# Fitting a minibinder to peptide deformylase

This site on peptide deformylase from Sneathiella poses a mixed chemical problem. Hydrophobic side chains offer surface to bury, but among them lie charged groups and exposed backbone that need either water or a hydrogen-bonding partner. Every structure and every effect on binding described here comes from computation, not experiment.

Target sequence: MLNLPIILAPNPIFRQKASKVDSFDGALRQCIADMLETLYAHKGLGLAGNMVGVLKQIIVIDLQTDGKKDPLILINPHIVDASDETQIFTEASLSYPGIEAQVRRPKKIAVSYFDEMQTAQELTAEGFLATVIQHEMDYLDGRTYLDQLSRLKKDNLLRRYRKIRISVAPAGGE

Starting 77-residue minibinder: MSRRRISRELREEVVDRARYAGFGYLVDNGAPADPRPFDDHLRRTVREVLAENGRPDYPDVEELVREARSAVAAAEF

Computed backbone of the complex, before any changes:
Amino acid sequence: MLNLPIILAPNPIFRQKASKVDSFDGALRQCIADMLETLYAHKGLGLAGNMVGVLKQIIVIDLQTDGKKDPLILINPHIVDASDETQIFTEASLSYPGIEAQVRRPKKIAVSYFDEMQTAQELTAEGFLATVIQHEMDYLDGRTYLDQLSRLKKDNLLRRYRKIRISVAPAGGE
Amino acid sequence: MSRRRISRELREEVVDRARYAGFGYLVDNGAPADPRPFDDHLRRTVREVLAENGRPDYPDVEELVREARSAVAAAEF
């Protein structure tokens, strides 16, 4: 049993902005640990607090690029610079299982944030990592990757998603 | 275990390790116009994990590479 289960769309929380983290205490560290447990259980690349019902500016990411768990924790992040050059990756979300879309985003970003020890950090991310960070940061602003799409593409994808949700919803006892 | 079979558990480990190697490639190189270097990177990891588990001669390496490639493409952010 996960302490912080994934919230599946539709849910009004995905329109809500997350609040800044003010206290870097044991409760925050426990929350991060619980988010990571959820991330690894679902084999996801990242989670924002909104995705697990925690309306605080917390992101956990682990691409395991060196072959082992090495999570990146971003608290109170904000993008301080973004390139004019863009890139396209196919994005999908743990909160919208079964759908995906090609999304265009800045190729390179500079992100200012705090780690879990309240140490100020700045990261220049490029390529795939830049897209993952921006994907999670959308959630903190009450947006998702679907909001990067045209209205028509978003509506079509949401229609397909609703059908997927109906087909996998728990059946009543027979 | 025959040379042509591996356990479900080993297959899952190989694909999972190769999937993460794929993300490493994408971080370092971006989305490639030519897919061959990306596939070669996955293949190296597939062969490495197989060898670590006593199966360096497993013949269906390309099947595992295809599975890993699909797992990279299906990744949930």
């Amino acid at each position: 049993m996960l302490n912080l289960p994934i919230i599946l769309a539709p849910n009004p929380i995905f329109r809500q902005k997350a609040s800044k983290v003010d206290s870097f205490d044991g409760a925050l560290r426990q929350c991060i640990a619980d988010m990571l447990e959820t991330l690894y259980a679902h084999k996801g690349l990242g989670l924002a607090g909104n995705m697990v019902g925690v309306l605080k500016q917390i992101i956990v990411i682990d691409l395991q690029t060196d072959g082992k768990k090495d999570p990146l924790i971003l608290i109170n992040p904000h993008i301080v610079d973004a390139s004019d050059e863009t890139q396209i990756f196919t994005e999908a979300s743990l909160s919208y299982p079964g759908i995906e879309a090609q999304v265009r985003r800045p190729k390179k970003i500079a992100v200012s944030y705090f780690d879990e020890m309240q140490t100020a950090q700045e990261l220049t991310a490029e390529g795939f990592l830049a897209t993952v960070i921006q994907h999670e940061m959308d959630y903190l602003d009450g947006r998702t990757y679907l909001d990067q799409l045209s209205r028509l593409k978003k509506d079509n994808l949401l229609r397909r998603y609703r059908k997927i949700r109906i087909s996998v919803a728990p059946a009543g006892g027979e | 275990m025959s040379r042509r079979r591996i356990s479900r558990e080993l297959r899952e480990e190989v694909v999972d390790r190769a999937r993460y190697a794929g993300f490493g490639y994408l971080v370092d190189n971006g989305a490639p116009a030519d897919p061959r270097p990306f596939d070669d990177h996955l293949r190296r990891t597939v062969r490495e994990v197989l060898a670590e588990n006593g199966r360096p001669d497993y013949p269906d390496v390309e099947e595992l590479v295809r599975e890993a490639r699909s797992a990279v493409a299906a990744a949930e952010f």

Each candidate is made from, and compared with, the template, meaning the best design so far. Mutations are always in the binder.

## The C-terminal tail and the helices

The first candidate changes Glu76 to Lys. The glutamate lies against target Ala92, Ser93 and Leu94, and its backbone hydrogen-bonds to that of Leu45. The mutation is predicted to be neutral, and the template stays. Lysine keeps these contacts despite small changes elsewhere, suggesting that charge matters little here.

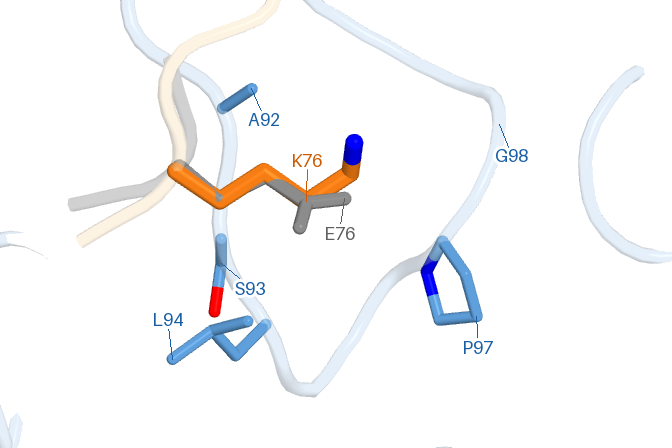
Glu76 to Lys near target Ala92, Ser93 and Leu94, with the old side chain gray, the new one orange and the target blue. Here and below, any dashes link polar atoms that lie close in one sampled model; the text goes by what most predictions agree on, which may be fewer bonds.

Next come Val27 to Gln and Ala75 to Leu, at residues touching target Phe128 and Leu45, respectively. Predicted binding is much weaker. No reliable binding arrangement emerges; either larger side chain might crowd the interface.

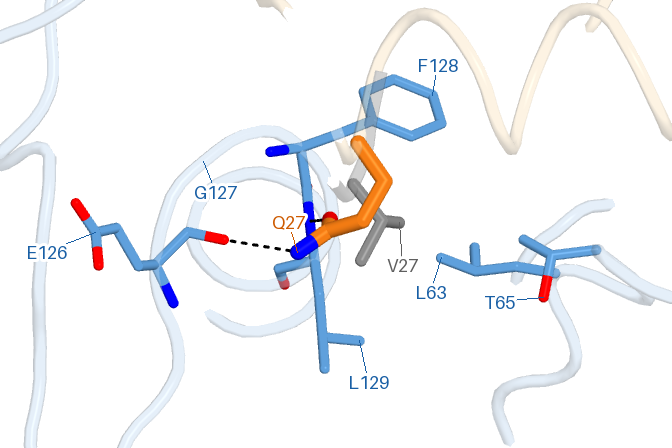
Val27 to Gln near target Leu63, Thr65, Phe128 and Leu129.

Phe23 to Trp is paired with Ala73 to Ser. Phe23 rests on target Leu45 and Phe128, while Ala73, in helix 3, only grazes Glu100. The predicted effect is strongly negative, and the binder cannot be placed with confidence. Tryptophan may be too bulky, though serine's role is not separated out.

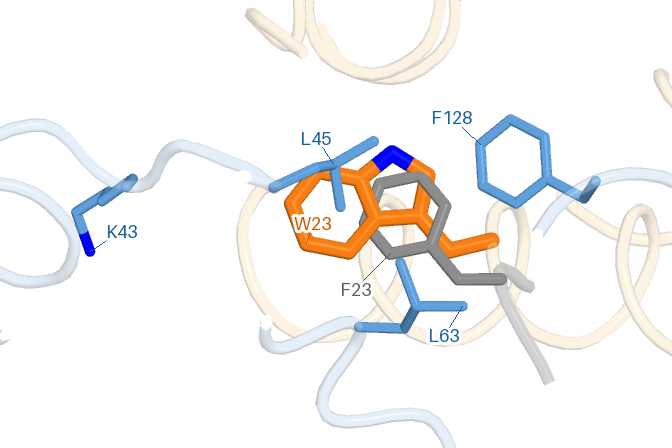
Phe23 to Trp near target Leu45, Leu63 and Phe128.

## The pocket around Phe77 and its neighbors

One candidate combines Tyr20 to Phe with Phe77 to Met. Tyr20 touches target Leu63 and hydrogen-bonds to Gln64. Phe77 sits among target Leu45, Glu91, Phe128, Thr131, Val132 and His135, with backbone hydrogen bonds to Gly46 and Ala92. The pair comes out behind in the prediction. Phe20 touches Gln64 and Gly67 but loses Leu63 and the hydrogen bond, while Met77 no longer reaches Leu45. Either loss could contribute.

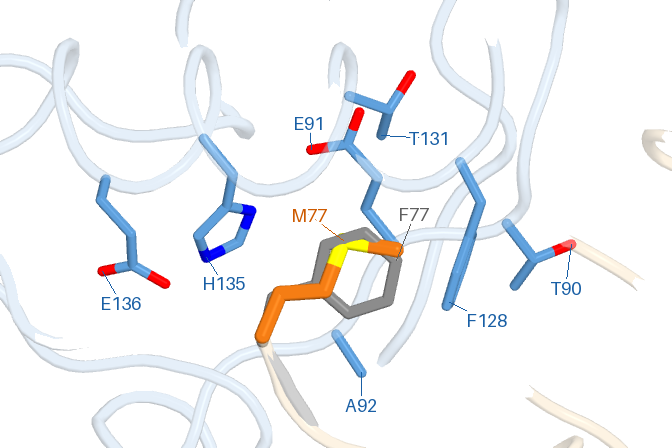
Phe77 to Met near target Glu91, Phe128, Thr131 and His135.

Phe77 to Tyr, alone, adds a hydroxyl to the ring in that pocket. Predicted affinity is about the same, so the template keeps phenylalanine. Tyrosine preserves the contacts and adds a hydrogen bond to the backbone of target Thr90, which may only repay the cost of taking the hydroxyl out of water.

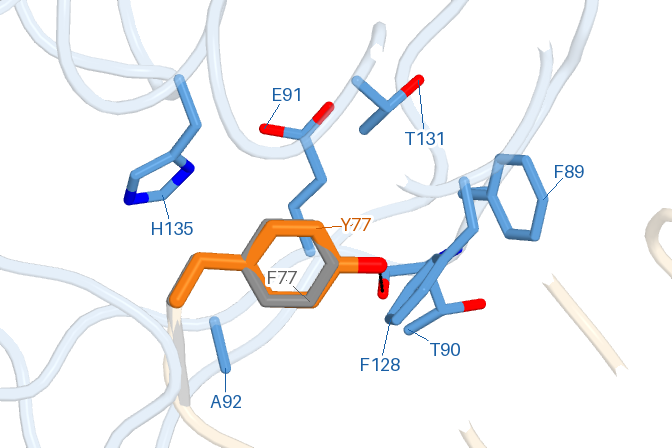
Phe77 to Tyr near target Thr90, Glu91, Phe128 and His135.

Phe77 to His offers the same pocket a different ring. Predicted affinity is far lower, with no trustworthy model of the complex. A smaller, more polar ring probably suits target Leu45, Phe128 and Val132 poorly.

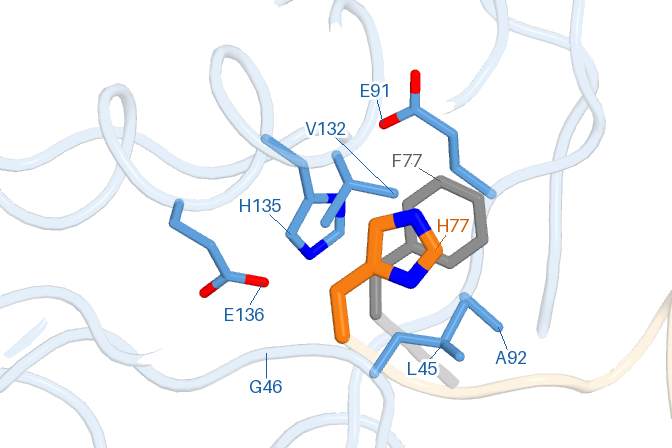
Phe77 to His near target Leu45, Val132 and His135.

Phe23 to Ile and Val27 to Glu together alter two residues resting on target Phe128, the former also touching Leu45. This is predicted to be strongly deleterious. Ile23 keeps both partners, but Glu27 only brushes the surface, and binder Tyr20 loses target Leu63. A charge beside a hydrophobic patch is a plausible cause, as is the missing ring.

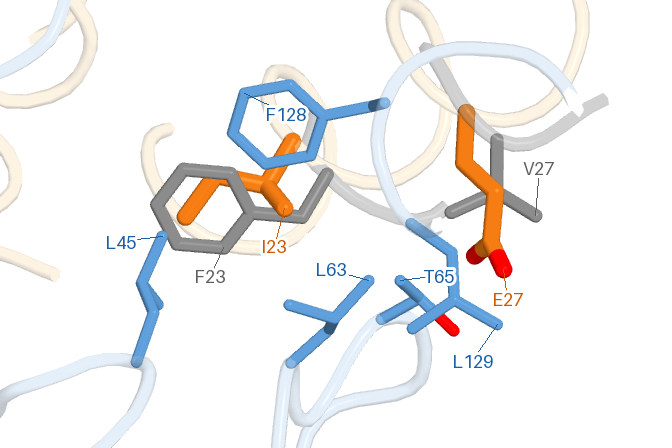
Phe23 to Ile and Val27 to Glu near target Leu45, Leu63, Phe128 and Leu129.

Glu76 to Leu with Phe77 to Gln changes both the residue beside target Ser93 and the pocket's occupant. The candidate comes out far behind in the prediction. The binder shifts: Leu76 takes over contacts with target Glu91, Val132 and His135, and Gln77 moves toward Leu47, Met51 and Glu136. Binder Phe23 and Val27 lose target Phe128, so the tail's new position seems to cost packing along helix 1.

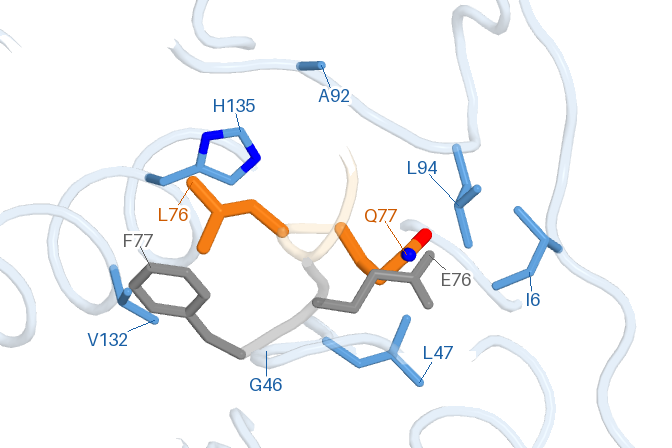
Glu76 to Leu and Phe77 to Gln near target Gly46, Leu47, Val132 and His135, with the old binder laid onto the new pose.

Glu76 to Leu is then tried alone, at the spot beside target Ala92, Ser93 and Leu94. Predicted binding is weaker. Leucine keeps the backbone bond to Leu45 but loses Ser93. Since lysine was tolerated, this position may prefer a long side chain with a polar tip.

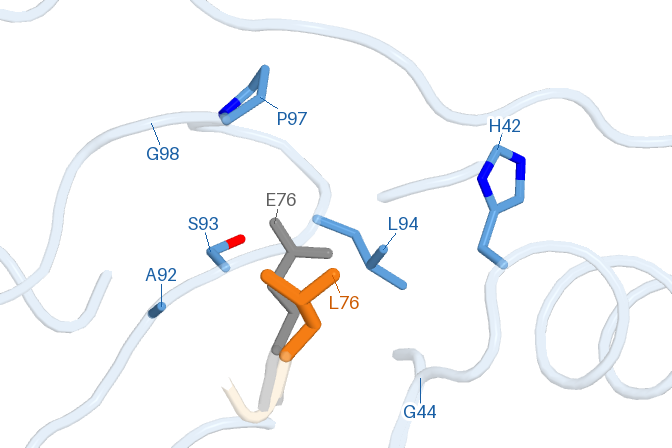
Glu76 to Leu near target Ala92, Ser93 and Leu94.

## Helix 1 and the surrounding contacts

Val27 to Thr swaps a methyl for a hydroxyl in a residue touching target Phe128. The predicted effect is positive, and this becomes the template. Thr27 lies against target Leu129 and hydrogen-bonds to its backbone. Binder Leu26 gains a backbone bond to target Phe128 and Phe23 reaches Leu63, although Phe77 loses its bond to Gly46. Threonine probably satisfies the target backbone while keeping valine's compact shape, which glutamine and glutamate lack.

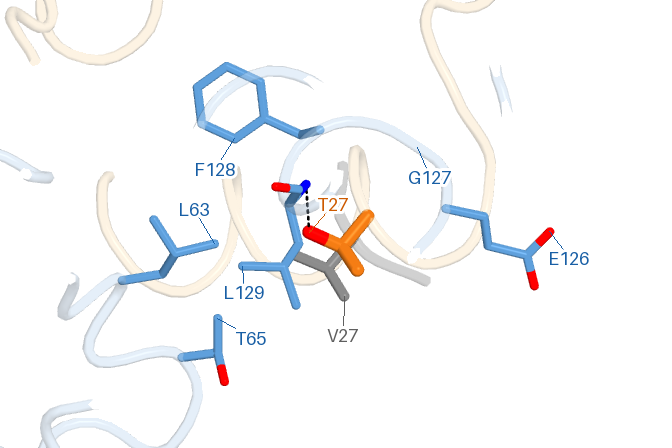
Val27 to Thr near target Gly127, Phe128 and Leu129.

Arg17 to Gln and Ala73 to Gly alter residues that merely graze target Gly67 and Glu100, respectively. Predicted affinity is lower. Gln17 gains a hydrogen bond to the Gly67 backbone and Gly73 remains marginal, so the contacts do not explain the result. Glycine may destabilize helix 3.

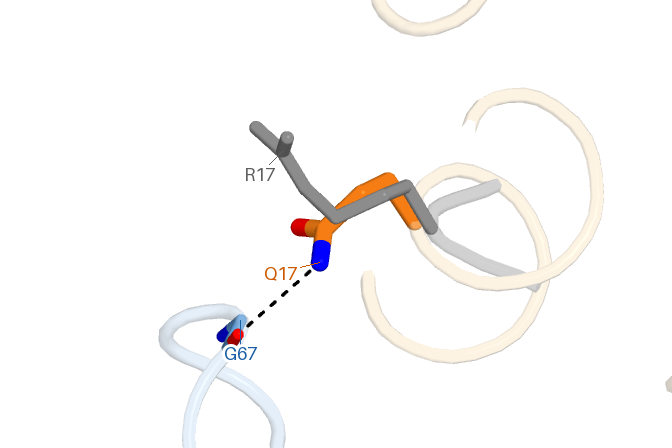
Arg17 to Gln near target Gly67.

Arg19 to Asp accompanies Leu26 to Ile. Arg19 hydrogen-bonds to the backbone of target Lys43, and Leu26 touches Phe89 and Phe128. The predicted effect is strongly negative, leaving the binder's position uncertain. Aspartate cannot donate arginine's hydrogen bond, and isoleucine's branching could disturb the packing.

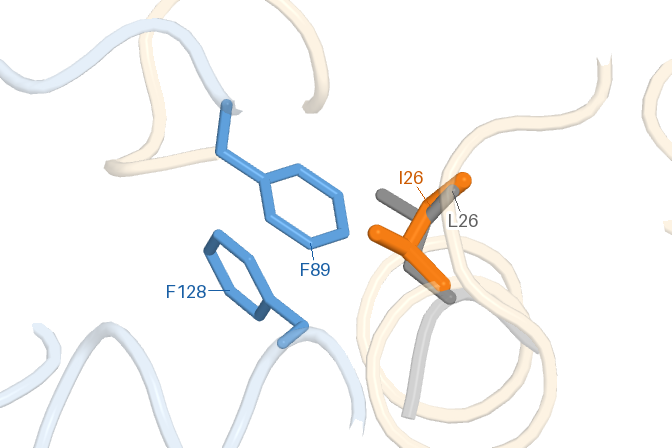
Leu26 to Ile near target Phe89 and Phe128, with the variant laid onto the earlier design's pose.

Tyr20 to Arg replaces the ring that touches and hydrogen-bonds to target Gln64. Predicted binding is essentially unchanged, and tyrosine stays. Arg20 lies against Gln64 and Thr65 without that bond, while binder Asp16 loses its salt bridge to target Lys43 and Glu76 loses Ala92. Neither polar link seems indispensable.

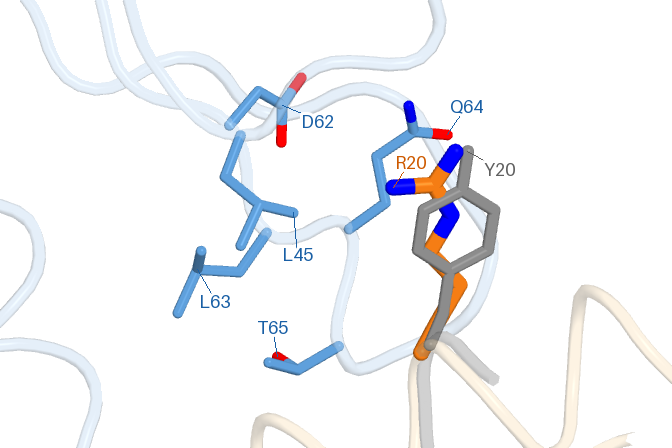
Tyr20 to Arg near target Leu63, Gln64 and Thr65.

Thr27 to Val, at the residue bonded to target Leu129, comes with Ala73 to His, at the edge near Glu100. The pair is predicted to be strongly deleterious. Val27 touches target Thr65 and Phe128, and His73 makes only glancing contact. The backbone bonds to target Leu129 and Phe128 vanish, though Phe77 regains Gly46. This fits a useful role for threonine, but histidine may add its own cost.

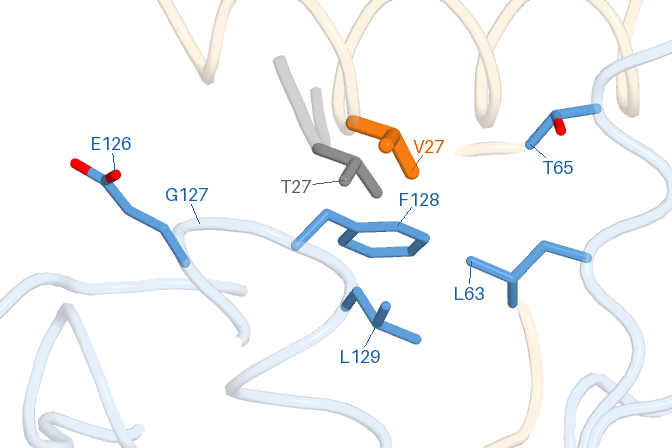
Thr27 to Val near target Thr65, Phe128 and Leu129.

Leu26 to Met changes the side chain against target Phe89 and Phe128. It comes out level in the prediction, and leucine is retained. Methionine keeps both contacts and the backbone bond, suggesting that either hydrophobic chain fits.

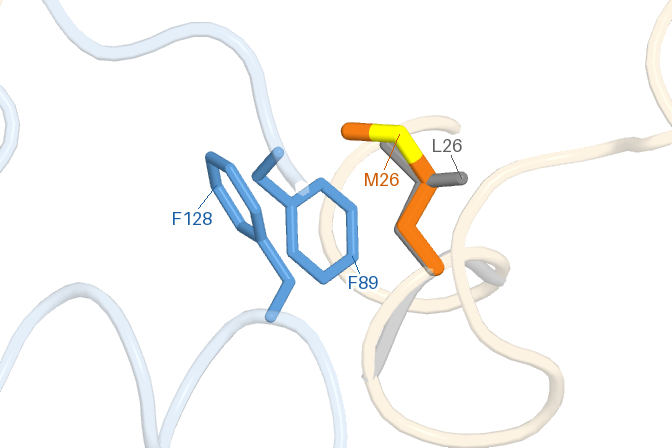
Leu26 to Met near target Phe89 and Phe128.

Tyr25 to Trp is combined with Ala31 to Pro. Tyr25 has no lasting target contact, while Ala31, in a loop, touches target Phe89. Predicted binding is stronger, and both mutations enter the template. Pro31 touches Gln87 as well as Phe89 and may stiffen the loop. Trp25 still lacks a steady contact but could act through the binder's fold, so neither can take sole credit.

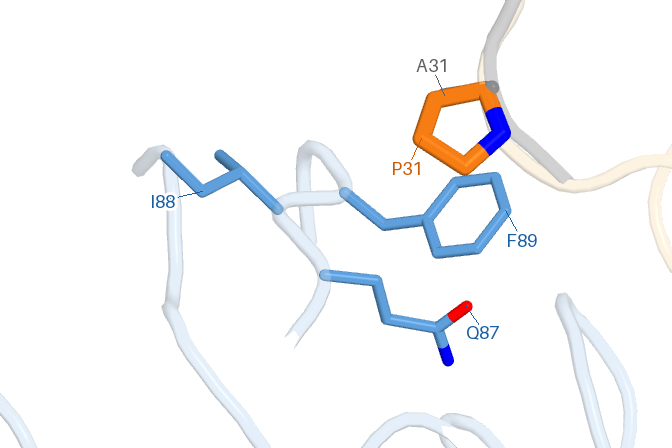
Ala31 to Pro near target Gln87, Ile88 and Phe89.

Tyr20 to Val and Phe77 to Gln replace the ring beside target Gln64 and the ring in the pocket. Predicted affinity is far lower, and no dependable arrangement is found. Losing the pocket's ring is a likely cause, given the histidine result, although valine may contribute.

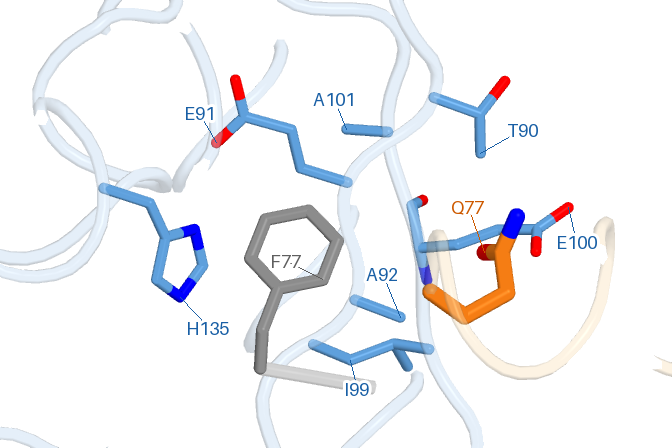
Phe77 to Gln near target Glu91, Ala92 and His135, with the variant laid onto the earlier design's pose.

## The whole interface

The best design carries Tyr25 to Trp, Val27 to Thr and Ala31 to Pro. Its interface is confidently modelled, and its predicted binding is much stronger than that of the starting design.

Final sequence: MSRRRISRELREEVVDRARYAGFGWLTDNGPPADPRPFDDHLRRTVREVLAENGRPDYPDVEELVREARSAVAAAEF

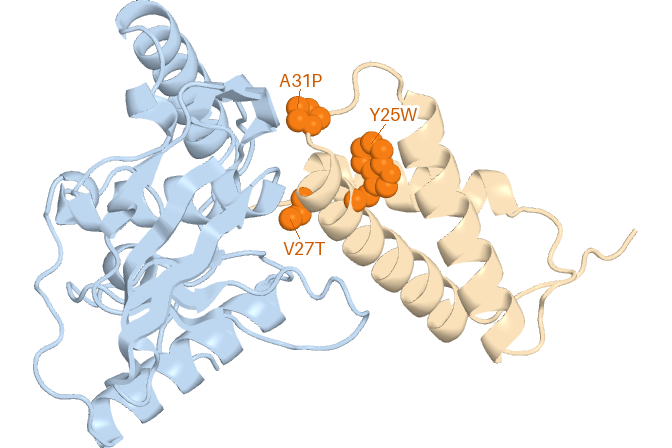
The final complex, with the target pale blue, the binder pale orange and side chains that differ from the start as orange spheres.

The predictions favor Phe or Tyr at binder position 77, filling the pocket by target Phe128, Val132 and His135, with the tail's backbone bonded to Leu45 and Ala92. Position 76 accepts Glu or Lys better than Leu.

On helix 1, they favor Thr27 bonded to the target's Leu129 backbone, Leu or Met at 26 against Phe89 and Phe128, and keeping Phe23 against Leu45, Leu63 and Phe128. Position 20 accepts Tyr or Arg, and Trp25 with Pro31 is favored as a pair.

The clearest thing to avoid is a smaller, polar residue at 77. Long polar side chains at 27 and replacements at 19, 23, 73 or 75 also call for caution, though these were tried only alongside other mutations.